# Minibinder substitutions against a Nocardia y4mF family transcriptional regulator

Target, the Nocardia y4mF family regulator (possibly a single domain): MPVSRTVISGFDPAALAAAMDRAGFDVSALVRRSRVGKSTIQHWLGGTRRPQIHQLAKVAEALEVKLSDLIVVAPEARMLSYYRNIRGCTQVDIATAAGLPTSTVSTIERGELLSLTDAVVTKLAAALEISEAEFRDAYRRTQDRPPGTPA

Starting minibinder, 71 residues: HLTPKQRDIIDFLQKFGYFDNLGVEDPAEFLTESELAEFIEIADYYESRGYTPNDPEYQDKIDELFDEILD

Predicted complex (target, then binder):
């Protein structure tokens, strides 16, 4: 059975299509404005390829929408990766801003770090531009996520 | 032991977030030697022609290969 590996962590192909309609862009126009390839955009619209955040950010900029318009997650389901993704940042970007190893950020986003020091929470919450309380809530949701739910 | 070229490819993919949502513990162990060789071929082809990673044709090729690996 084929498994779609291209629909990830709240990216909404219908939201992309709607944003394109509102902007008056067909695929060719979006390619020219965003400099993201045609095959990539078509696969995103079809739900058959997972967006890389640096490319999705270019598309959001071209359409003059926020990343949170294209990455649609109910507030009670928002995990740490959501807050990084809506900022258009990779794990490397957040790790650099927080002064932490990228592997530490990755482990935290998987919910696998056994204990979080207050210093780590302070640095990561600041880099993600959320409160420490919101950070801890998002971390708990990551740890408690249902089976099969991507972190 | 990764060669310098293999390390460069892994660093590039990690920098652009290719591993971010896959639950990958160690990017260096995620890709096989054969898969790394394929990325190196793509990088060599485009970079020798003056492309940068921001060029859409280059990005499409990287994304296509990465998607095939995940299948």
């Amino acid at each position: 059975m084929p498994v779609s590996r291209t629909v990830i962590s709240g990216f909404d192909p219908a939201a992309l299509a709607a944003a394109m309609d509102r902007a008056g862009f067909d695929v060719s126009a979006l390619v020219r404005r965003s400099r993201v390839g045609k095959s990539t955009i078509q696969h995103w619209l079809g739900g058959t390829r997972r967006p890389q955040i640096h490319q999705l950010a270019k598309v959001a900029e071209a359409l003059e929408v926020k990343l949170s318009d294209l990455i649609v997650v109910a507030p009670e389901a928002r995990m740490l990766s959501y807050y990084r993704n809506i900022r258009g940042c990779t794990q490397v970007d957040i790790a650099t801003a927080a002064g932490l190893p990228t592997s530490t950020v990755s482990t935290i986003e998987r919910g696998e770090l056994l204990s979080l020091t207050d210093a780590v929470v302070t640095k990561l919450a600041a880099a993600l531009e959320i409160s420490e309380a919101e950070f801890r809530d998002a971390y708990r949701r990551t740890q408690d996520r249902p089976p099969g739910t991507p972190a | 032991h990764l060669t310098p070229k293999q390390r460069d490819i892994i660093d590039f993919l990690q920098k652009f977030g290719y591993f971010d949502n896959l639950g990958v513990e160690d990017p260096a162990e995620f890709l096989t030697e054969s898969e790394l060789a394929e990325f190196i071929e793509i990088a060599d082809y485009y970079e020798s022609r003056g492309y940068t990673p921001n060029d859409p044709e280059y990005q499409d090729k990287i994304d296509e290969l990465f998607d095939e690996i995940l299948d």

All structures and binding effects here are inferred by computation, not measured.

The starting binder uses two main regions. In the loop after helix 1, D20 forms a salt bridge with target R84 and hydrogen bonds with target Q91, while Y18 rests against target Q52. In and just before helix 3, D55 pairs with target R35, D60 lies against target G37, and D63 hydrogen bonds to target T40 and Q55. Residues belong to the binder unless marked as the target's.

## D20S and N21H

D20S with N21H lowers predicted binding relative to the starting design. Serine removes the charge that pairs with target R84, whereas neighboring N21 only grazes the target. The salt bridge is the likelier cost, but the variant has no reliable pose to confirm this.

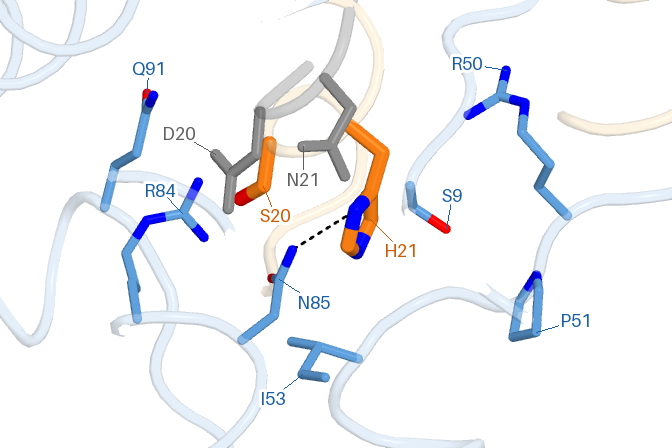
D20S and N21H near target R50, R84 and Q91, with old side chains gray, new ones orange and target residues blue. Each close-up shows one of several predicted models, with close polar atoms joined by dashes; the text follows the consensus of the predictions, so the two can differ.

## N21R, L22K, N54F and D55P

In predicted binding, N21R, L22K, N54F and D55P together are a step backward. The binder's placement becomes uncertain. These loop substitutions add positive charge near target R50 and R84 and remove the acidic partner of target R35, so electrostatic mismatch is plausible.

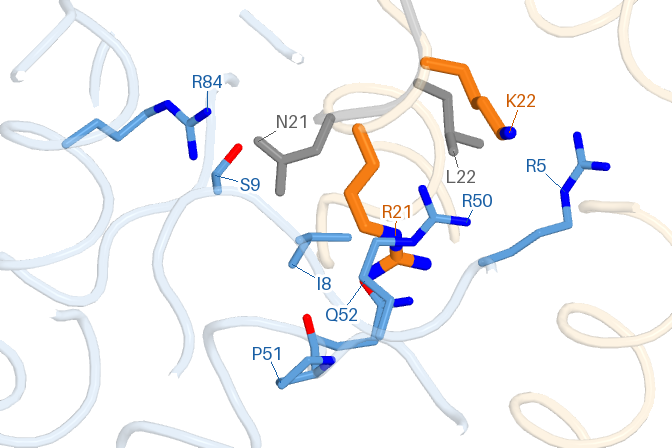
N21R and L22K, overlaid on the earlier pose, near target R50, Q52 and R84.

## F16L, D20A, G23A and D63S

For the F16L, D20A, G23A and D63S variant, computed affinity declines. No dependable complex emerges. Alanine at 20 cannot pair with target R84, serine may not reach target T40 and Q55, and leucine replaces the helix 1 ring lying against target H54. Any of these could contribute.

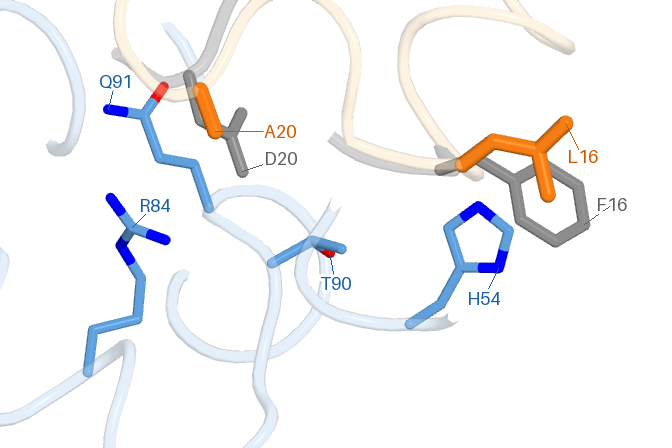
D20A and F16L, overlaid on the earlier pose, near target H54, R84 and Q91.

## F16H, D60E, E64Q and L70T

Combining F16H, D60E, E64Q and L70T gives a predicted affinity loss. Beforehand, F16 touches target H54, D60 touches target G37, and the L70 backbone bonds to target R5; E64 has no stable partner. The variant's pose is unresolved, leaving the cause open.

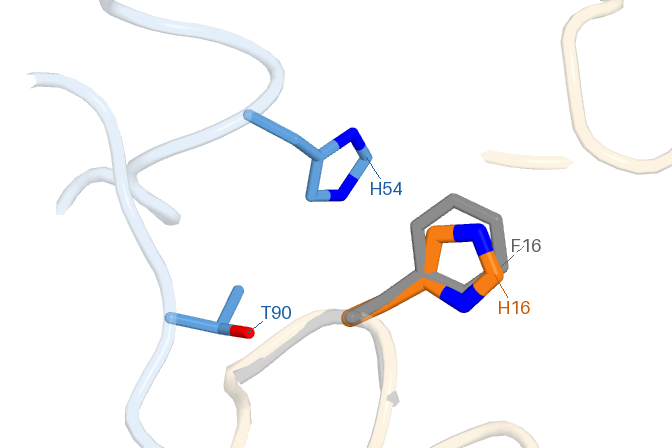
F16H, overlaid on the earlier pose, near target H54 and T90.

## N54E and E64D

Think of N54E with E64D as an upgrade to predicted binding. On helix 3, D64 gains a hydrogen bond to target S39 and a salt bridge with target R49, suggesting that the shorter acid positions its charge better. Loop residue E54 only brushes target K58, though its contribution is not isolated. F16 trades packing against target H54 for a backbone bond to target Q52. This variant becomes the current lead.

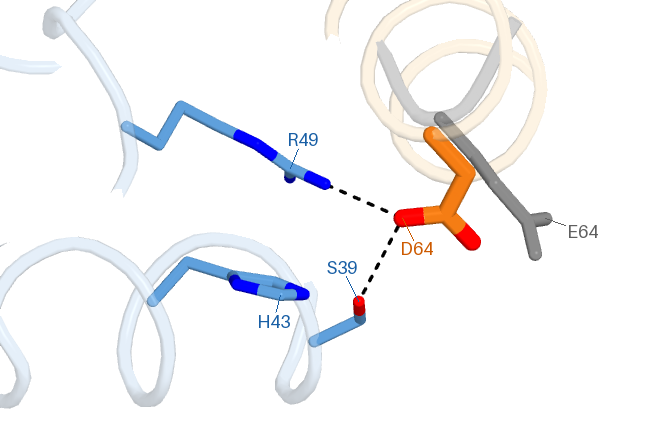
E64D beside target S39, H43 and R49.

## Q6E, E25A, D63N and D67Y

All told, the Q6E, E25A, D63N and D67Y variant is predicted to bind more strongly. Both helix 3 substitutions surrender salt bridges with target R49. However, N63 keeps the hydrogen bonds to target T40 and Q55, while Y67 lies against target R49 and bonds to the backbone of target R50. With D64 already pairing with that first arginine, the other acids may be dispensable. Positions 6 and 25 make little or no contact. All four substitutions carry forward.

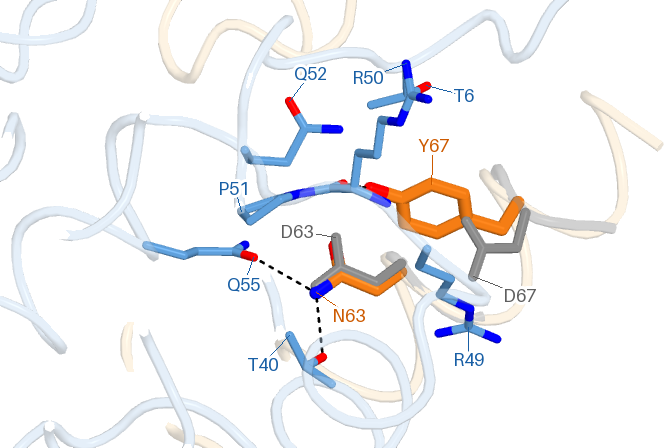
D67Y and D63N among target T40, R49, R50 and Q55.

## E54D, D55N, N63Q and I69D

E54D, D55N, N63Q and I69D bring modelled binding down from the current lead. Neutral N55 loses the salt bridge with target R35, and the longer Q63 bonds to target Q55 but no longer to target T40. The binder also shifts, and a new salt bridge from E35 to target R5 apparently fails to compensate.

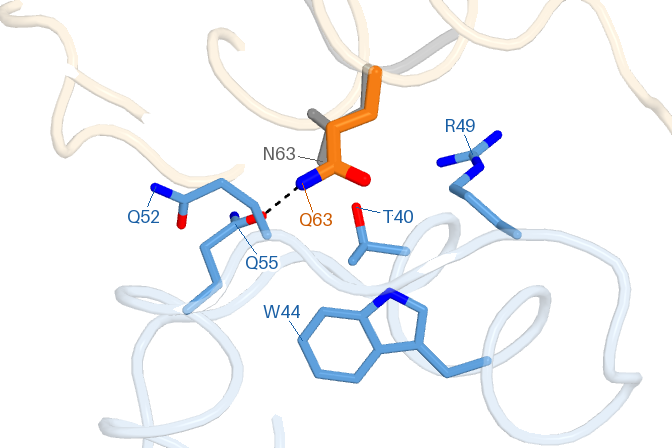
N63Q near target T40, Q52 and Q55.

## F16M, P56A, D60R and I69T

F16M, P56A, D60R and I69T are a large step backward in predicted binding. In the current lead, D60 hydrogen bonds to the backbone of target K38, S39 and T40. They begin a helix, where exposed amide groups suit a carboxylate and would poorly accommodate arginine. P56A also alters packing against target V31 and R35. Without a trustworthy pose, both explanations remain tentative.

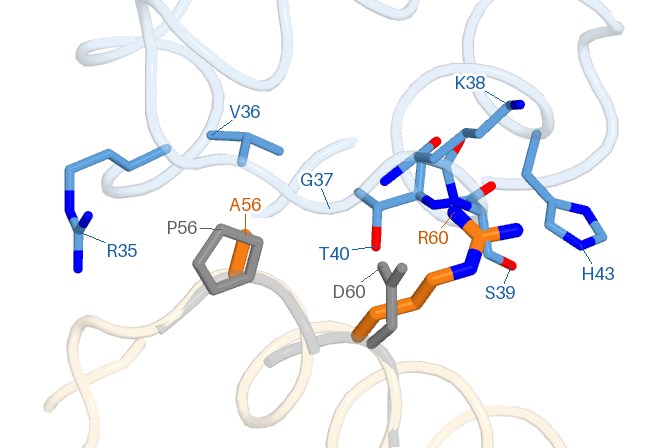
D60R and P56A, overlaid on the earlier pose, near target R35, K38, S39 and T40.

## S34K and A43R

With S34K and A43R, expected affinity holds steady. Neither helix 2 position has a lasting target contact before or after. Packing against target H54 and T6 lapses elsewhere at no evident cost. The current lead stays.

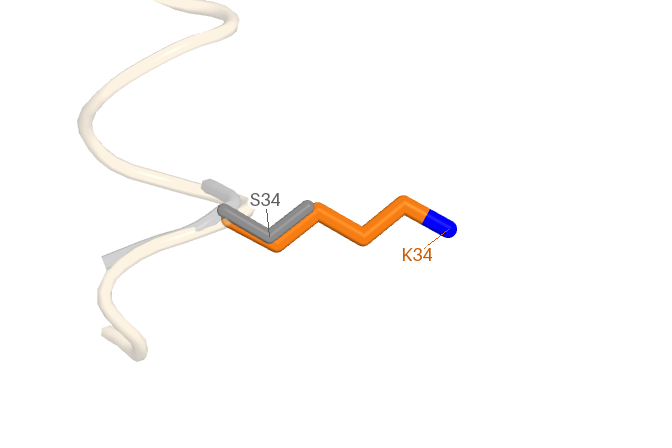
S34K, with no target residue close enough to draw.

## A25V, D64E, I69M and L70V

The A25V, D64E, I69M and L70V variant shows a predicted affinity loss. Restoring glutamate at 64 breaks the bonds to target S39 and R49. V70 retains packing against target T6, and positions 25 and 69 remain peripheral. This again suggests that side-chain length matters at 64.

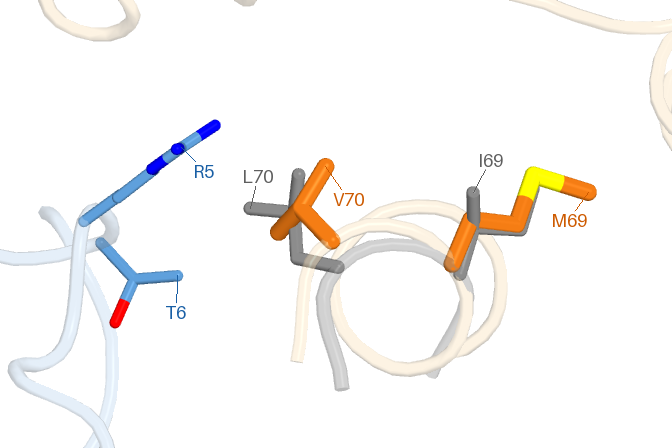
L70V and I69M near target R5 and T6.

## K15Y and E29S

Think of K15Y with E29S as neutral for predicted binding. On helix 1, position 15 exchanges a backbone hydrogen bond to target T90 for packing against target V92, perhaps an even trade. Loop position 29 stays off the interface. Neither substitution is kept.

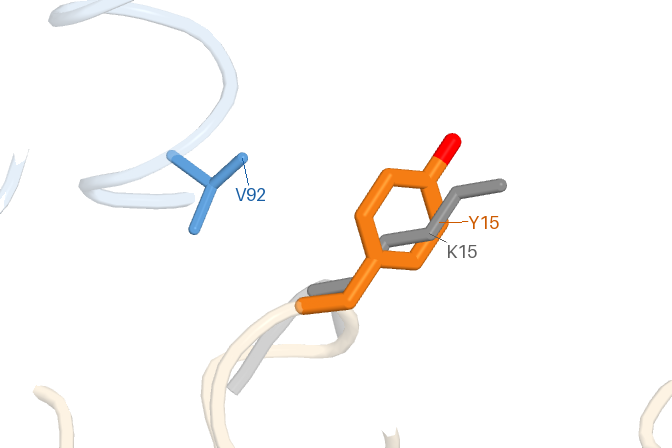
K15Y beside target V92.

## K15Y, E29S and S34K

Overall, the K15Y, E29S and S34K variant is expected to bind much like the current lead. Y15 again meets target V92, and K34 again finds no stable partner. The variant is not adopted.

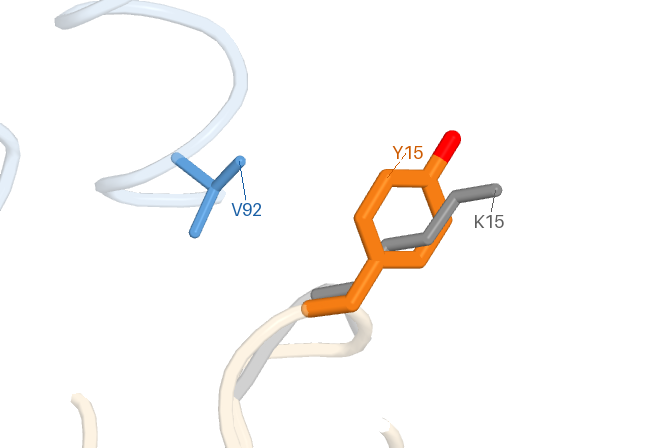
K15Y with target V92.

## L31F, A43R and Q59L

L31F, A43R and Q59L raise predicted binding. On helix 3, L59 keeps packing against target Q55 but gives up glutamine's contacts with target V36 and the G37 backbone. P56 now touches target V36, and the V24 backbone bonds to target R110, while F16 loses target H54 and Y18 loses its bond to target Q55. Neither F31 nor R43 steadily contacts the target, so the benefit may be indirect; the contacts do not clearly explain it. All three substitutions enter the current lead.

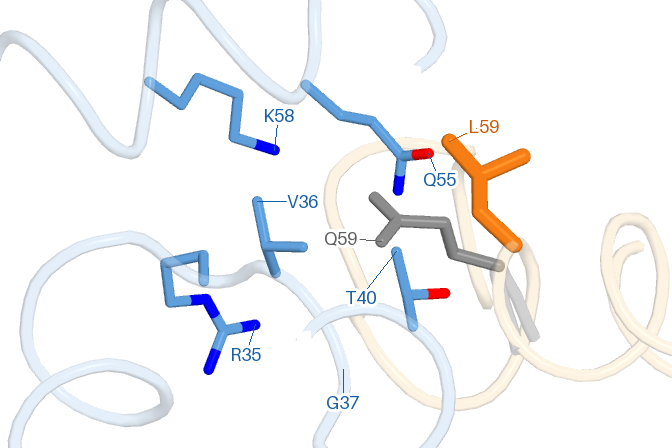
Q59L near target V36, G37 and Q55.

## K15Y, Y18I and A25D

In computed binding, K15Y, Y18I and A25D are a major step backward. I18 still touches target Q52, but Y15 now lies against target H54. D25 pairs with target R110 while approaching the like charge of target E112, and D20 loses packing against target R84. Since earlier variants tolerate K15Y, suspicion falls on the lost ring at 18, repulsion at 25, or the combination.

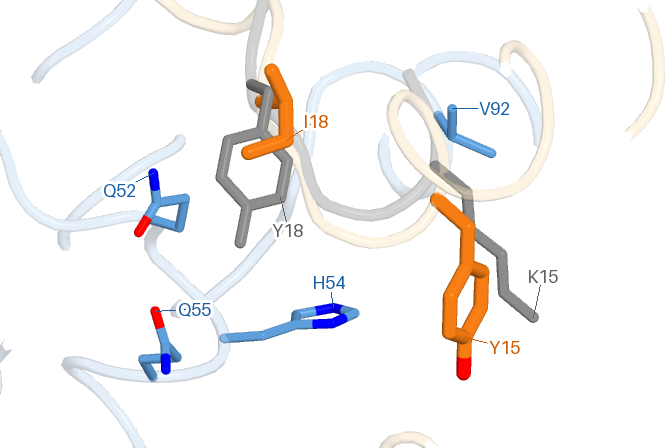
K15Y and Y18I near target Q52, H54 and V92.

## K15H, Y18L, P53E and D64H

For K15H, Y18L, P53E and D64H, predicted affinity declines sharply. No convincing pose remains. Histidine removes the carboxylate serving target S39 and R49, and leucine removes the ring beside target Q52; either could be costly.

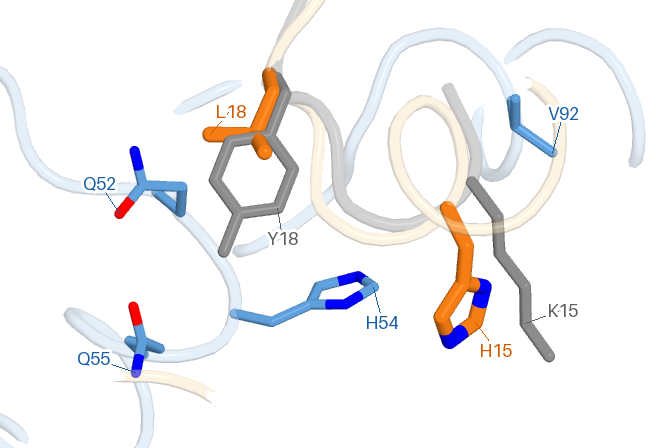
K15H and Y18L, overlaid on the earlier pose, near target Q52, H54 and V92.

## L59Q and D60K

L59Q with D60K produces a large predicted affinity loss. The binder cannot be placed reliably. Glutamine at 59 is compatible with earlier leads, so the likelier cause is lysine, which cannot accept hydrogen bonds from the backbone of target K38 to T40.

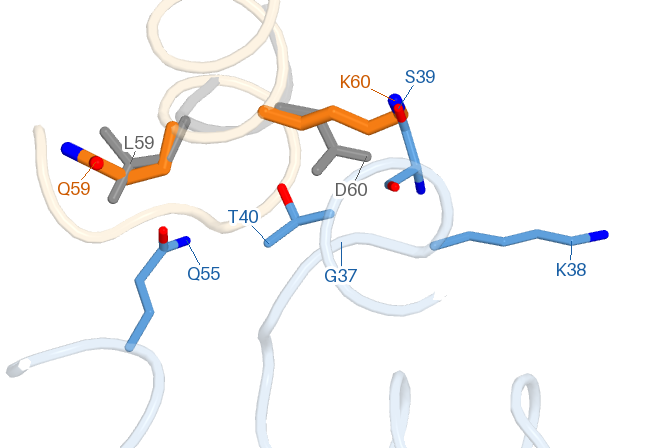
D60K and L59Q, overlaid on the earlier pose, near target K38, S39, T40 and Q55.

## Y67A and L70V

Y67A with L70V is about neutral for modelled binding. On helix 3, A67 still touches target R49 but loses tyrosine's hydrogen bonds to target R50 and Q52, suggesting that these are dispensable. V70 loses only a glancing contact with target R5. The current lead is retained.

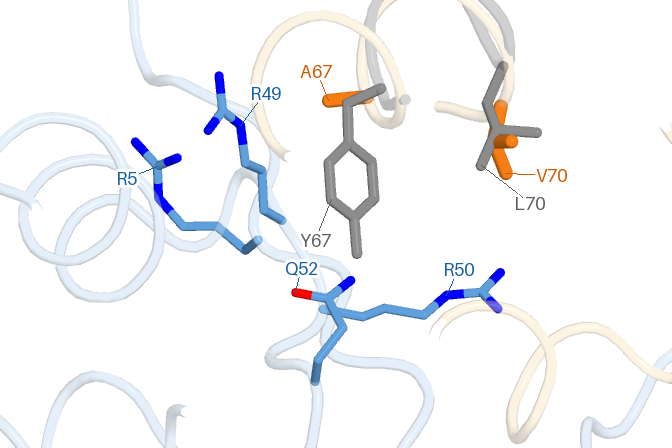
Y67A and L70V near target R5, R49, R50 and Q52.

## The final design and what the target favors

The best design carries Q6E, E25A, L31F, A43R, N54E, Q59L, D63N, E64D and D67Y. It has a confidently modelled interface and is predicted to bind far better than the start.

Final sequence: HLTPKERDIIDFLQKFGYFDNLGVADPAEFFTESELAEFIEIRDYYESRGYTPEDPEYLDKINDLFYEILD

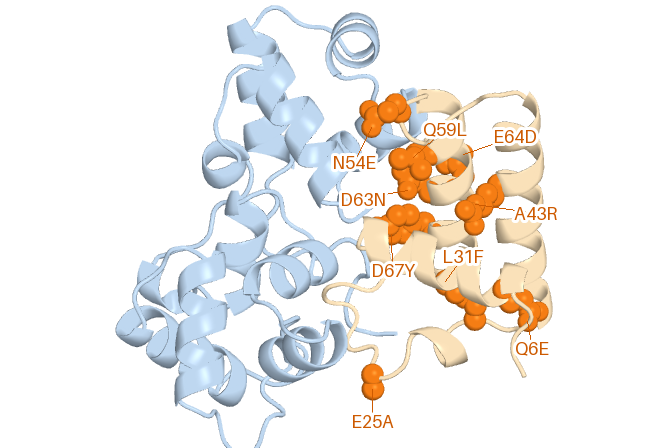
The final complex, with the target pale blue, the binder pale orange and substituted side chains as orange spheres.

The predictions favor precisely placed acids: D20 at target R84 and Q91, D55 at target R35, D60 at the helix start formed by target K38 to T40, and D64 at target S39 and R49. E54 adds a salt bridge with target K58. Alongside these, they favor a short polar side chain such as N63 for target T40 and Q55, aromatic Y18 against target Q52, and nonpolar P56 and L59 against target V36 and Q55, respectively. Positions 15, 29, 34, 43 and 67 appear more permissive.

The predictions argue against positive charge at 60 or at 21 and 22, neutralizing 20 or 55, lengthening 60, 63 or 64, and aliphatic replacements at 18. Extra acid is not automatically useful, particularly near target E112. Because every variant combines substitutions, each positional preference remains an inference.